Reshaping an antibody against a Bradyrhizobium DUF982 protein

The surface covered by the antibody in this study consisted of helices and a short loop, with hydrophobic side chains lying among polar and charged ones. It belonged to a DUF982 domain-containing protein from Bradyrhizobium. Every structure and outcome here was computed, and none was measured.

Target sequence: MAIYLHLQTHGMAPKEIACITKAYEQTLRALCVKDRDDPLTELVAKTIIKFAQTGIKDPALISAQAISELEMR

Starting antibody Fv: VH: EVQLVESGGGLIQPGGSLRLSCAASGLRGRIPLMSWVRQAPGKGLEWVSVILILGDTSYADSVKGRFTISRDNSKNTLYLQMNSLRAEDTAVYYCARLHLFTYSWGQGTLVTVSS VL: DIQMTQSPSSLSASVGDRVTITCQASQDISKNLNWYQQKPGKAPKLLIYDASKLETGVPSRFSGSGSGTDFTFTISSLQPEDIATYYCQQGANLPLTFGQGTRLEIK

Computed backbone of the complex, before any changes:
Amino acid sequence: MAIYLHLQTHGMAPKEIACITKAYEQTLRALCVKDRDDPLTELVAKTIIKFAQTGIKDPALISAQAISELEMR
Amino acid sequence: EVQLVESGGGLIQPGGSLRLSCAASGLRGRIPLMSWVRQAPGKGLEWVSVILILGDTSYADSVKGRFTISRDNSKNTLYLQMNSLRAEDTAVYYCARLHLFTYSWGQGTLVTVSS
Amino acid sequence: DIQMTQSPSSLSASVGDRVTITCQASQDISKNLNWYQQKPGKAPKLLIYDASKLETGVPSRFSGSGSGTDFTFTISSLQPEDIATYYCQQGANLPLTFGQGTRLEIK
């Protein structure tokens, strides 16, 4: 589940990690991803981190943007 | 191309209620973030409320407890229930969708609260 | 809430002038800053997103710059059709707050 997320957040401040983690969990719930080993989980994590890196600080905004991008595909 | 059309505005007395609707068309997938933004005559834009993909809502302090945002995903329609209206609620109300960093706006619907 | 302070509140300029409007955020918003044009009786129209990116169909005389807390919107050569009110808006945190607006007039 979180191996990619864990590696990519190494060295970040605890608040940043919490924000990314919350956005990730919200996104999985919204997309109805039940299996944390689902290959989609890596794409979700990558997308969450991408939007978090744009400086958005609100987990709900990050999740909303990620869902918009993922559902356009 | 996304189109947002607001309706339900009108003249109402202080203390009254109105329900605004925003019909959305041209969408791909669900609407993850919908918002109401208002503009009093001659004034700037003021964020009013947002509803998120999971149904969580947030409100400006000036409308908390009086306004309720909701949506019907099967109809791609956003609602704003406005209760206990005050003169300072007089404004054009815009429906807005946030998609990939940009707002798409409706044309607005005028709400006038006057004795 | 992130407060957006826009300056000036009103501005008069001649056709062909370079016009500059500034916007300051109360905390770091990186490049999450949009600029809108609003003409009387119309909905706001997006001109610039992500601080500096032109929306499709927007003339190249419009530009934006900045990051962090200080942002600038520029019209390189003012045209008569640019008479409007201009707003900045941050997209980093809810609520998605707006500047108070800059009313632009032609003299």
């Amino acid at each position: 589940m979180a191996i990619y997320l864990h590696l990519q957040t190494h060295g970040m401040a605890p608040k940043e990690i919490a924000c990314i983690t919350k956005a990730y969990e919200q996104t999985l719930r919204a997309l109805c991803v039940k299996d944390r080993d689902d290959p989609l989980t890596e794409l979700v994590a990558k997308t969450i981190i991408k939007f978090a890196q744009t400086g958005i600080k609100d987990p709900a905004l990050i999740s909303a943007q990620a869902i918009s991008e993922l559902e356009m595909r | 191309e996304v189109q947002l059309v607001e309706s339900g505005g009108g003249l109402i007395q202080p203390g009254g209620s109105l329900r605004l609707s925003c019909a959305a068309s041209g969408l791909r997938g669900r609407i993850p973030l919908m918002s109401w933004v208002r503009q009093a005559p001659g004034k700037g834009l003021e964020w009013v409320s947002v509803i998120l993909i999971l149904g969580d809502t947030s409100y400006a302090d000036s409308v908390k407890g009086r306004f309720t945002i909701s949506r019907d995903n099967s109809k791609n329609t956003l609602y704003l229930q406005m209760n206990s209206l005050r003169a300072e609620d007089t404004a054009v109300y815009y429906c807005a969708r946030l998609h990939l960093f940009t707002y798409s706006w409706g044309q607005g619907t005028l709400v006038t609260v006057s004795s | 809430d992130i407060q957006m302070t826009q300056s000036p509140s009103s501005l008069s300029a001649s056709v062909g002038d370079r016009v500059t409007i500034t916007c300051q955020a109360s905390q770091d918003i990186s490049k999450n800053l949009n600029w809108y044009q609003q003409k009387p009786g119309k909905a706001p129209k997006l001109l610039i997103y992500d601080a500096s990116k032109l929306e499709t169909g927007v003339p190249s005389r419009f530009s934006g710059s900045g990051s962090g807390t200080d942002f600038t919107f520029t019209i390189s050569s003012l045209q008569p059709e640019d008479i409007a009110t201009y707003y900045c808006q941050q997209g980093a945190n809810l609520p998605l707050t707006f500047g108070q607006g800059t009313r632009l007039e032609i003299k």

Residues were numbered sequentially along each chain, not by an antibody scheme. Each step applied one or more swaps to the baseline, the best design so far.

The first step made heavy Leu33→Gln in CDR-H1, and it seemed to leave predicted affinity lower. A hydrophobic side chain became a polar amide, but neither the starting antibody nor the variant could be placed reliably on the target, so no contact explained the result. Leucine stayed.

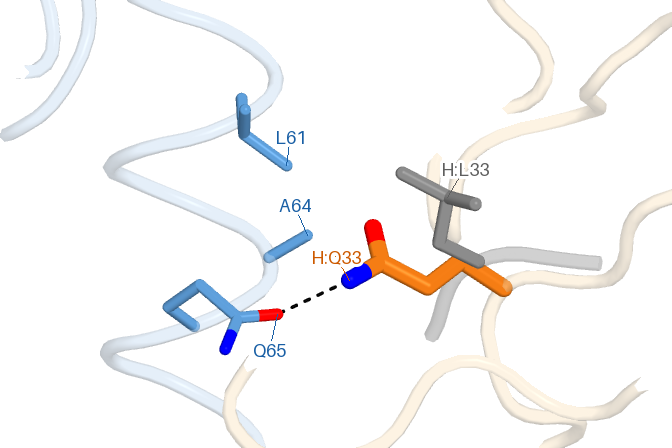
Heavy Leu33→Gln, with the old side chain gray, the new one orange, and target Leu61, Ala64 and Gln65 blue. The close-ups each come from a single predicted structure, whose polar contacts are dashed; the text goes by what most predictions agree on, which may be fewer bonds.

After light Leu94→Tyr in CDR-L3, modelled binding moved downward. Tyrosine brought a larger, flatter side chain with a hydroxyl, but the docking remained too uncertain to show which property mattered. The swap was dropped.

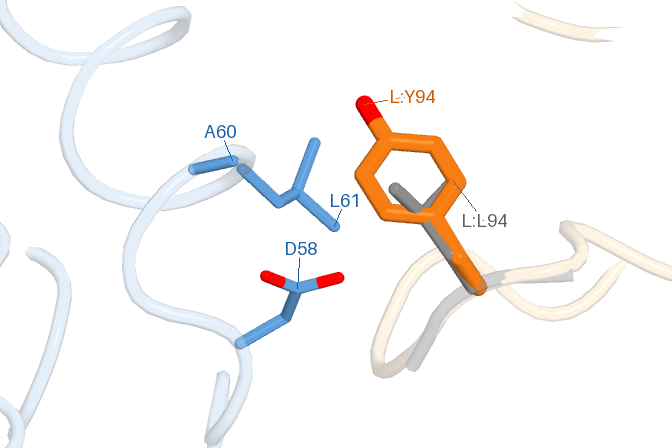
Light Leu94→Tyr, with target Asp58, Ala60 and Leu61.

Following heavy Leu98→Glu in CDR-H3, light Asn32→Gly in CDR-L1 and light Leu96→Trp in CDR-L3, predicted affinity decreased. Charge, flexibility and bulk were added at once, still without a dependable complex, so their effects could not be separated. None was kept.

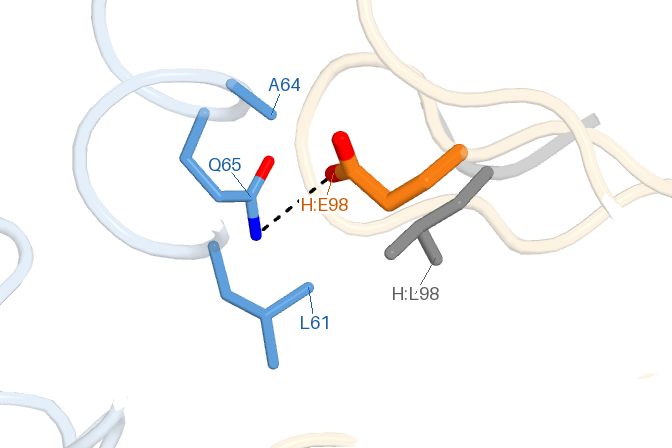
Heavy Leu98→Glu, with target Leu61, Ala64 and Gln65.

Light Gly91→Asp in CDR-L3 appeared to leave computed affinity lower. Aspartate added a negative charge and restricted the backbone, but no settled binding mode was available to suggest a cause. The starting design remained the baseline.

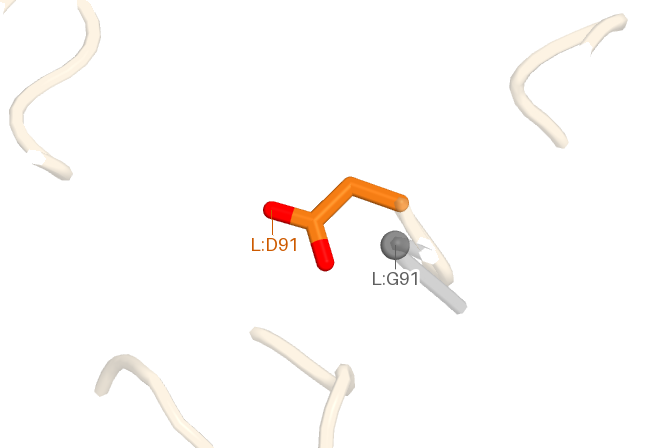
Light Gly91→Asp, with no target residue close enough to draw.

With heavy Thr57→Ser in CDR-H2, modelled binding moved upward. The antibody now took a definite position on the target, although the serine made no consistent contact with it. Removing threonine's methyl group may have let the loop settle differently. This variant became the baseline.

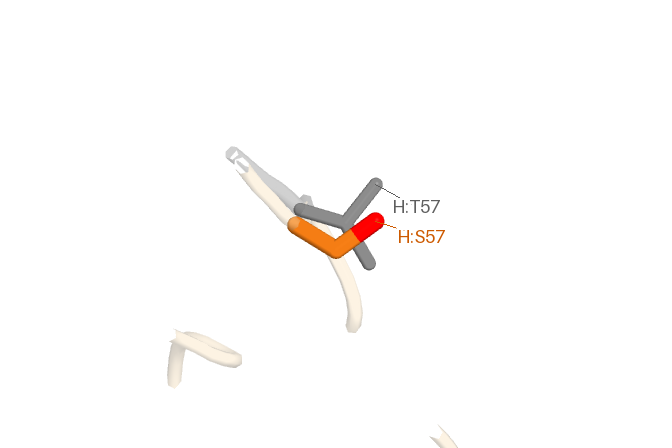
Heavy Thr57→Ser, with no target residue in drawing range.

Predicted affinity following heavy Phe101→Tyr in CDR-H3 was roughly maintained. Phenylalanine had rested against target Phe51, Ile56, Leu61 and Gln65. Tyrosine kept the packing on target Phe51 and formed a backbone hydrogen bond to target Gln65. Heavy Leu98 also shifted from target Leu61 to Gln65, and heavy Ile53 lost its packing on target Ile67. Gains and losses may have cancelled, and phenylalanine stayed.

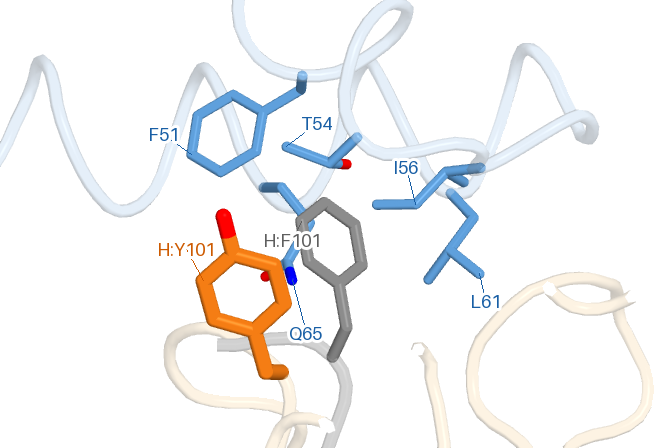
Heavy Phe101→Tyr, with target Phe51, Thr54, Ile56, Leu61 and Gln65.

Light Gly91→Leu seemed to leave predicted affinity higher. Like glycine, leucine only grazed target Ile56 and Leu61, but contacts changed elsewhere. Heavy Leu100 gained packing against target Ser68 and Glu69, and light Gln27 hydrogen-bonded to target Lys57. Heavy Leu98 and Phe101 stopped packing on target Leu61, and the latter also on target Ile56. Leucine plausibly reseated the loops in a way that the charged aspartate had not. It was carried forward.

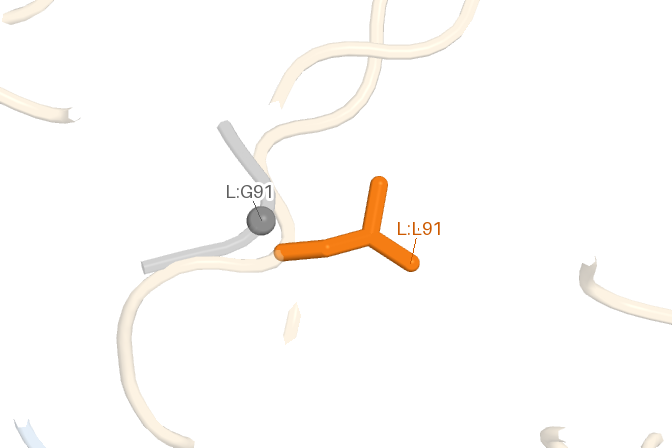
Light Gly91→Leu, with no target residue near enough to be shown.

After heavy Arg28→Lys in CDR-H1, heavy Asp56→Glu in CDR-H2 and light Asn32→Asp, modelled binding moved sharply downward. The antibody no longer docked reliably. In the baseline, heavy Arg28 had no lasting target contact, heavy Asp56 brushed target Gln26, and light Asn32 hydrogen-bonded to the backbone of target Thr54. Aspartate lacks asparagine's side-chain hydrogen-bond donor, which made that swap a suspect, though it was not tested alone. All three were discarded.

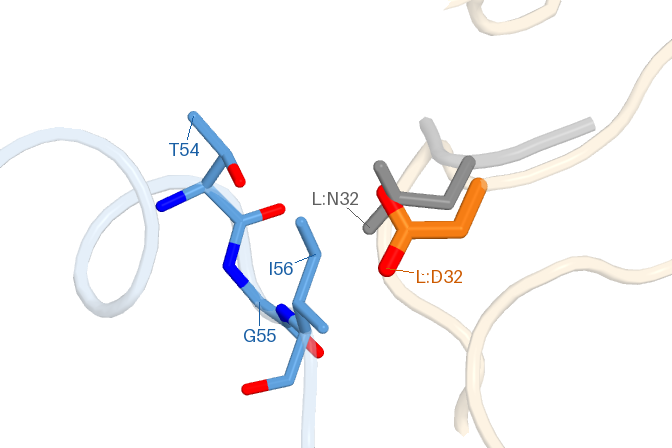
Light Asn32→Asp, laid onto the earlier design's pose, with target Thr54, Gly55 and Ile56.

Following heavy Leu100→Thr, heavy Phe101→Tyr and, in CDR-L1, light Ser30→Ile, predicted affinity decreased. Threonine preserved leucine's backbone hydrogen bond to target Gln65 but lost its packing on target Ser68 and Glu69. Tyrosine merely skimmed target Phe51, Thr54 and Gln65, whereas phenylalanine had packed against the first of these. Isoleucine pressed against target Gly55, which serine had only grazed. Looser CDR-H3 packing may have outweighed that gain, and the baseline stood.

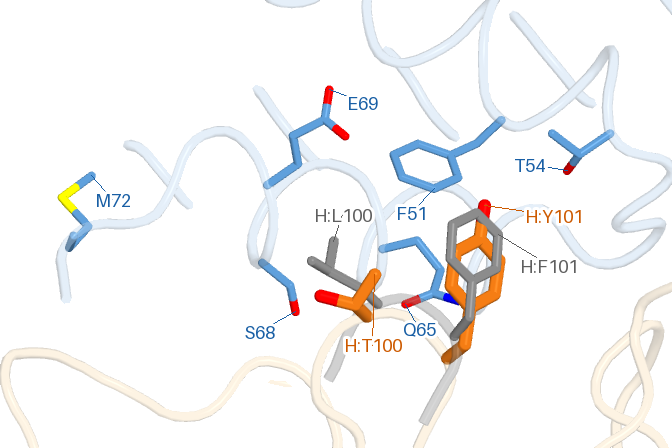
Heavy Leu100→Thr and Phe101→Tyr, with target Phe51, Thr54, Gln65, Ser68, Glu69 and Met72.

Light Ala92→Ile in CDR-L3 appeared to leave computed affinity far lower. Alanine had shared a backbone-to-backbone hydrogen bond with target Lys57, and isoleucine instead lay against target Gly55. Hydrogen bonds to target Lys57 from light Gln27 and the light Asp28 backbone also vanished, as did the packing of light Leu96 on target Leu61. The bulky, branched side chain probably held the main chains apart. Alanine stayed.

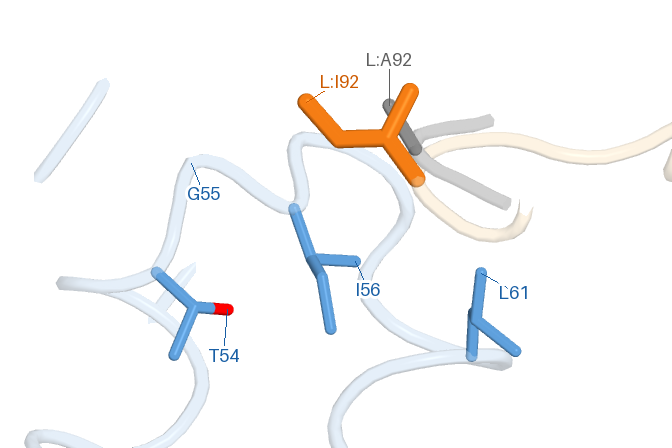
Light Ala92→Ile, with target Thr54, Gly55, Ile56 and Leu61.

After heavy Met34→Ile in CDR-H1, modelled binding moved neither appreciably up nor down. Neither hydrophobic residue engaged the target steadily, which was consistent with the result. The swap was not adopted.

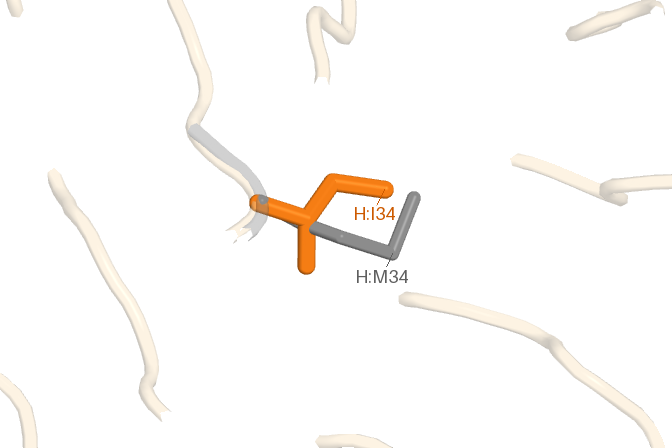
Heavy Met34→Ile, with no target residue close enough to draw.

Following heavy Ile53→Leu and Ser58→Tyr in CDR-H2, together with heavy Thr102→Lys and Tyr103→Val in CDR-H3, predicted affinity increased. Heavy Leu53 retained a glancing contact with target Ala30 but not with target Ile67, and heavy Tyr58 just reached target Ala60. The two CDR-H3 positions had no steady target contact before or after. Elsewhere, heavy His99 gained packing on target Ser68, while heavy Arg30 lost a backbone hydrogen bond to target Glu71. No single swap could be credited, and all four entered the baseline.

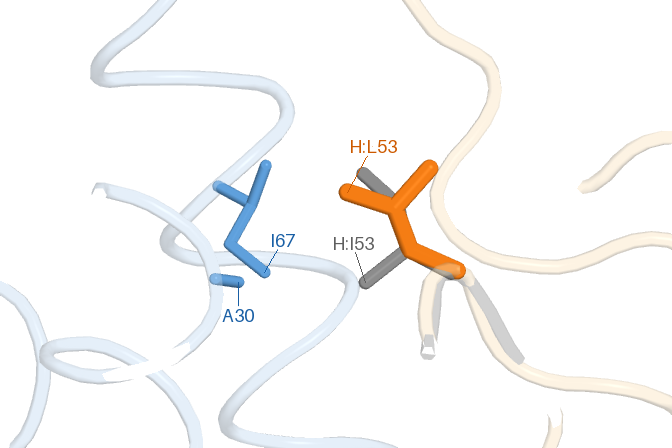
Heavy Ile53→Leu, with target Ala30 and Ile67.

Light Lys31→Arg in CDR-L1 seemed to leave predicted affinity about where it was. The positive charge was conserved, and neither side chain found a lasting partner on the target. Lysine remained.

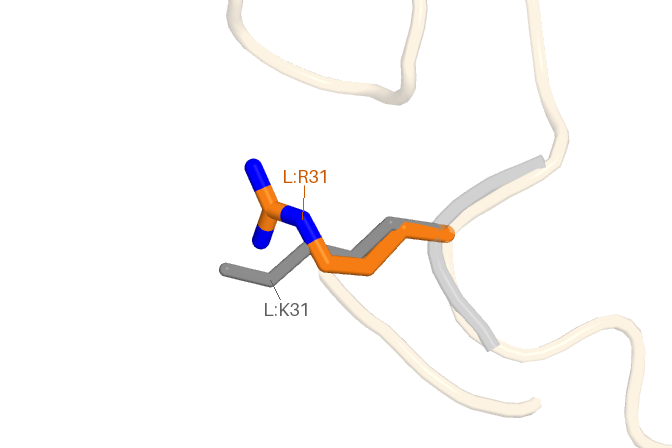
Light Lys31→Arg, with no target residue in drawing range.

With heavy Met34→Ile, heavy Leu52→Asn in CDR-H2 and light Leu94→Ile, modelled binding moved upward. Heavy Ile34 again had no steady target contact, and light Ile94 packed against target Asp58 and Leu61 as leucine had. Heavy Asn52 eased off target Ala60, and heavy Tyr58 settled against it. Heavy Leu53 and Leu54 gained packing on target Ile67 and Gln26, respectively. This suggested a better fit of CDR-H2 as a whole, although the responsible swap was not isolated. All three were kept.

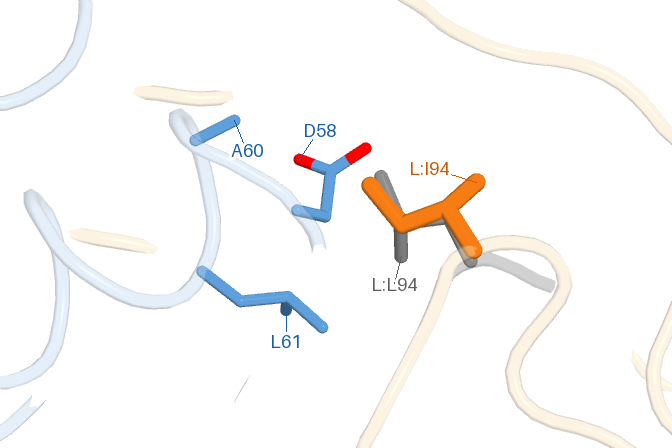
Light Leu94→Ile, with target Asp58, Ala60 and Leu61.

Predicted affinity following light Leu96→Phe decreased steeply. Phenylalanine met target Leu61 just as leucine had, but light Ile94 lost its hold on that residue. The larger, rigid ring may have crowded a site that two aliphatic side chains could share. The swap was rejected.

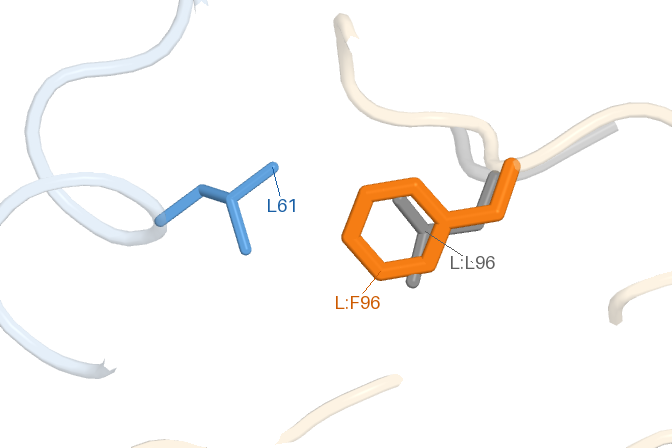
Light Leu96→Phe, with target Leu61.

The best design overall came from the fourteenth step. It carried heavy Met34→Ile, Leu52→Asn, Ile53→Leu, Thr57→Ser, Ser58→Tyr, Thr102→Lys and Tyr103→Val, plus light Gly91→Leu and Leu94→Ile. Its interface was modelled with confidence, and its predicted binding was far better than at the start.

Final antibody Fv: VH: EVQLVESGGGLIQPGGSLRLSCAASGLRGRIPLISWVRQAPGKGLEWVSVINLLGDSYYADSVKGRFTISRDNSKNTLYLQMNSLRAEDTAVYYCARLHLFKVSWGQGTLVTVSS VL: DIQMTQSPSSLSASVGDRVTITCQASQDISKNLNWYQQKPGKAPKLLIYDASKLETGVPSRFSGSGSGTDFTFTISSLQPEDIATYYCQQLANIPLTFGQGTRLEIK

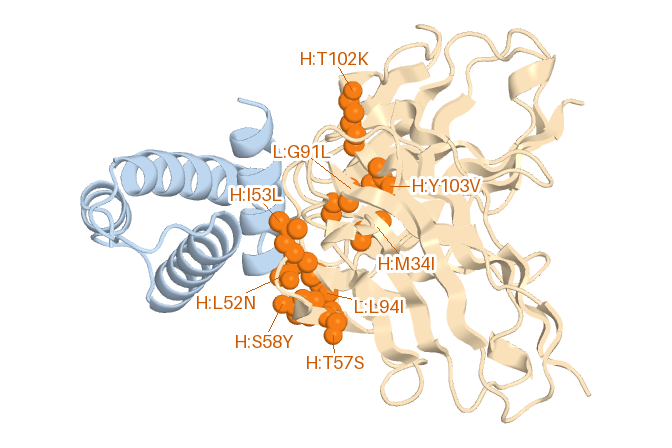
The whole final complex, with the target pale blue, the antibody pale orange and side chains that differ from the start as orange spheres.

Along the target's loop, the predictions favored small or polar residues that allowed close hydrogen bonding. Light Ser30 and Asn32 bonded to the backbone of target Thr54, and the backbones of light Asp28 and Ala92 bonded to target Lys57. Beside them, target Leu61 suited the medium-sized aliphatic side chains of light Ile94 and Leu96.

Across the helices, the predictions favored broad, mostly hydrophobic packing. Heavy Leu100 spanned target Phe51, Ser68, Glu69 and Met72 while its backbone bonded to target Gln65, with heavy Leu98, His99 and Phe101 packed alongside. Heavy Pro32 and Leu33 covered target Ala64, and heavy Leu53, Leu54 and Tyr58 met target Ile67, Ala30 and Ala60, respectively. Heavy Arg30 added a salt bridge to target Glu71. Serine at heavy 57 and leucine at light 91 were also preferred, apparently for indirect reasons.

The predictions argued most strongly against added bulk at light 92 and 96. They also disfavored glutamine at heavy 33, tyrosine at light 94 and aspartate at light 91, though without a reliable structure to say why. On the less certain evidence of combined swaps, they favored keeping the amide of light Asn32 and the full hydrophobic reach of heavy Leu100.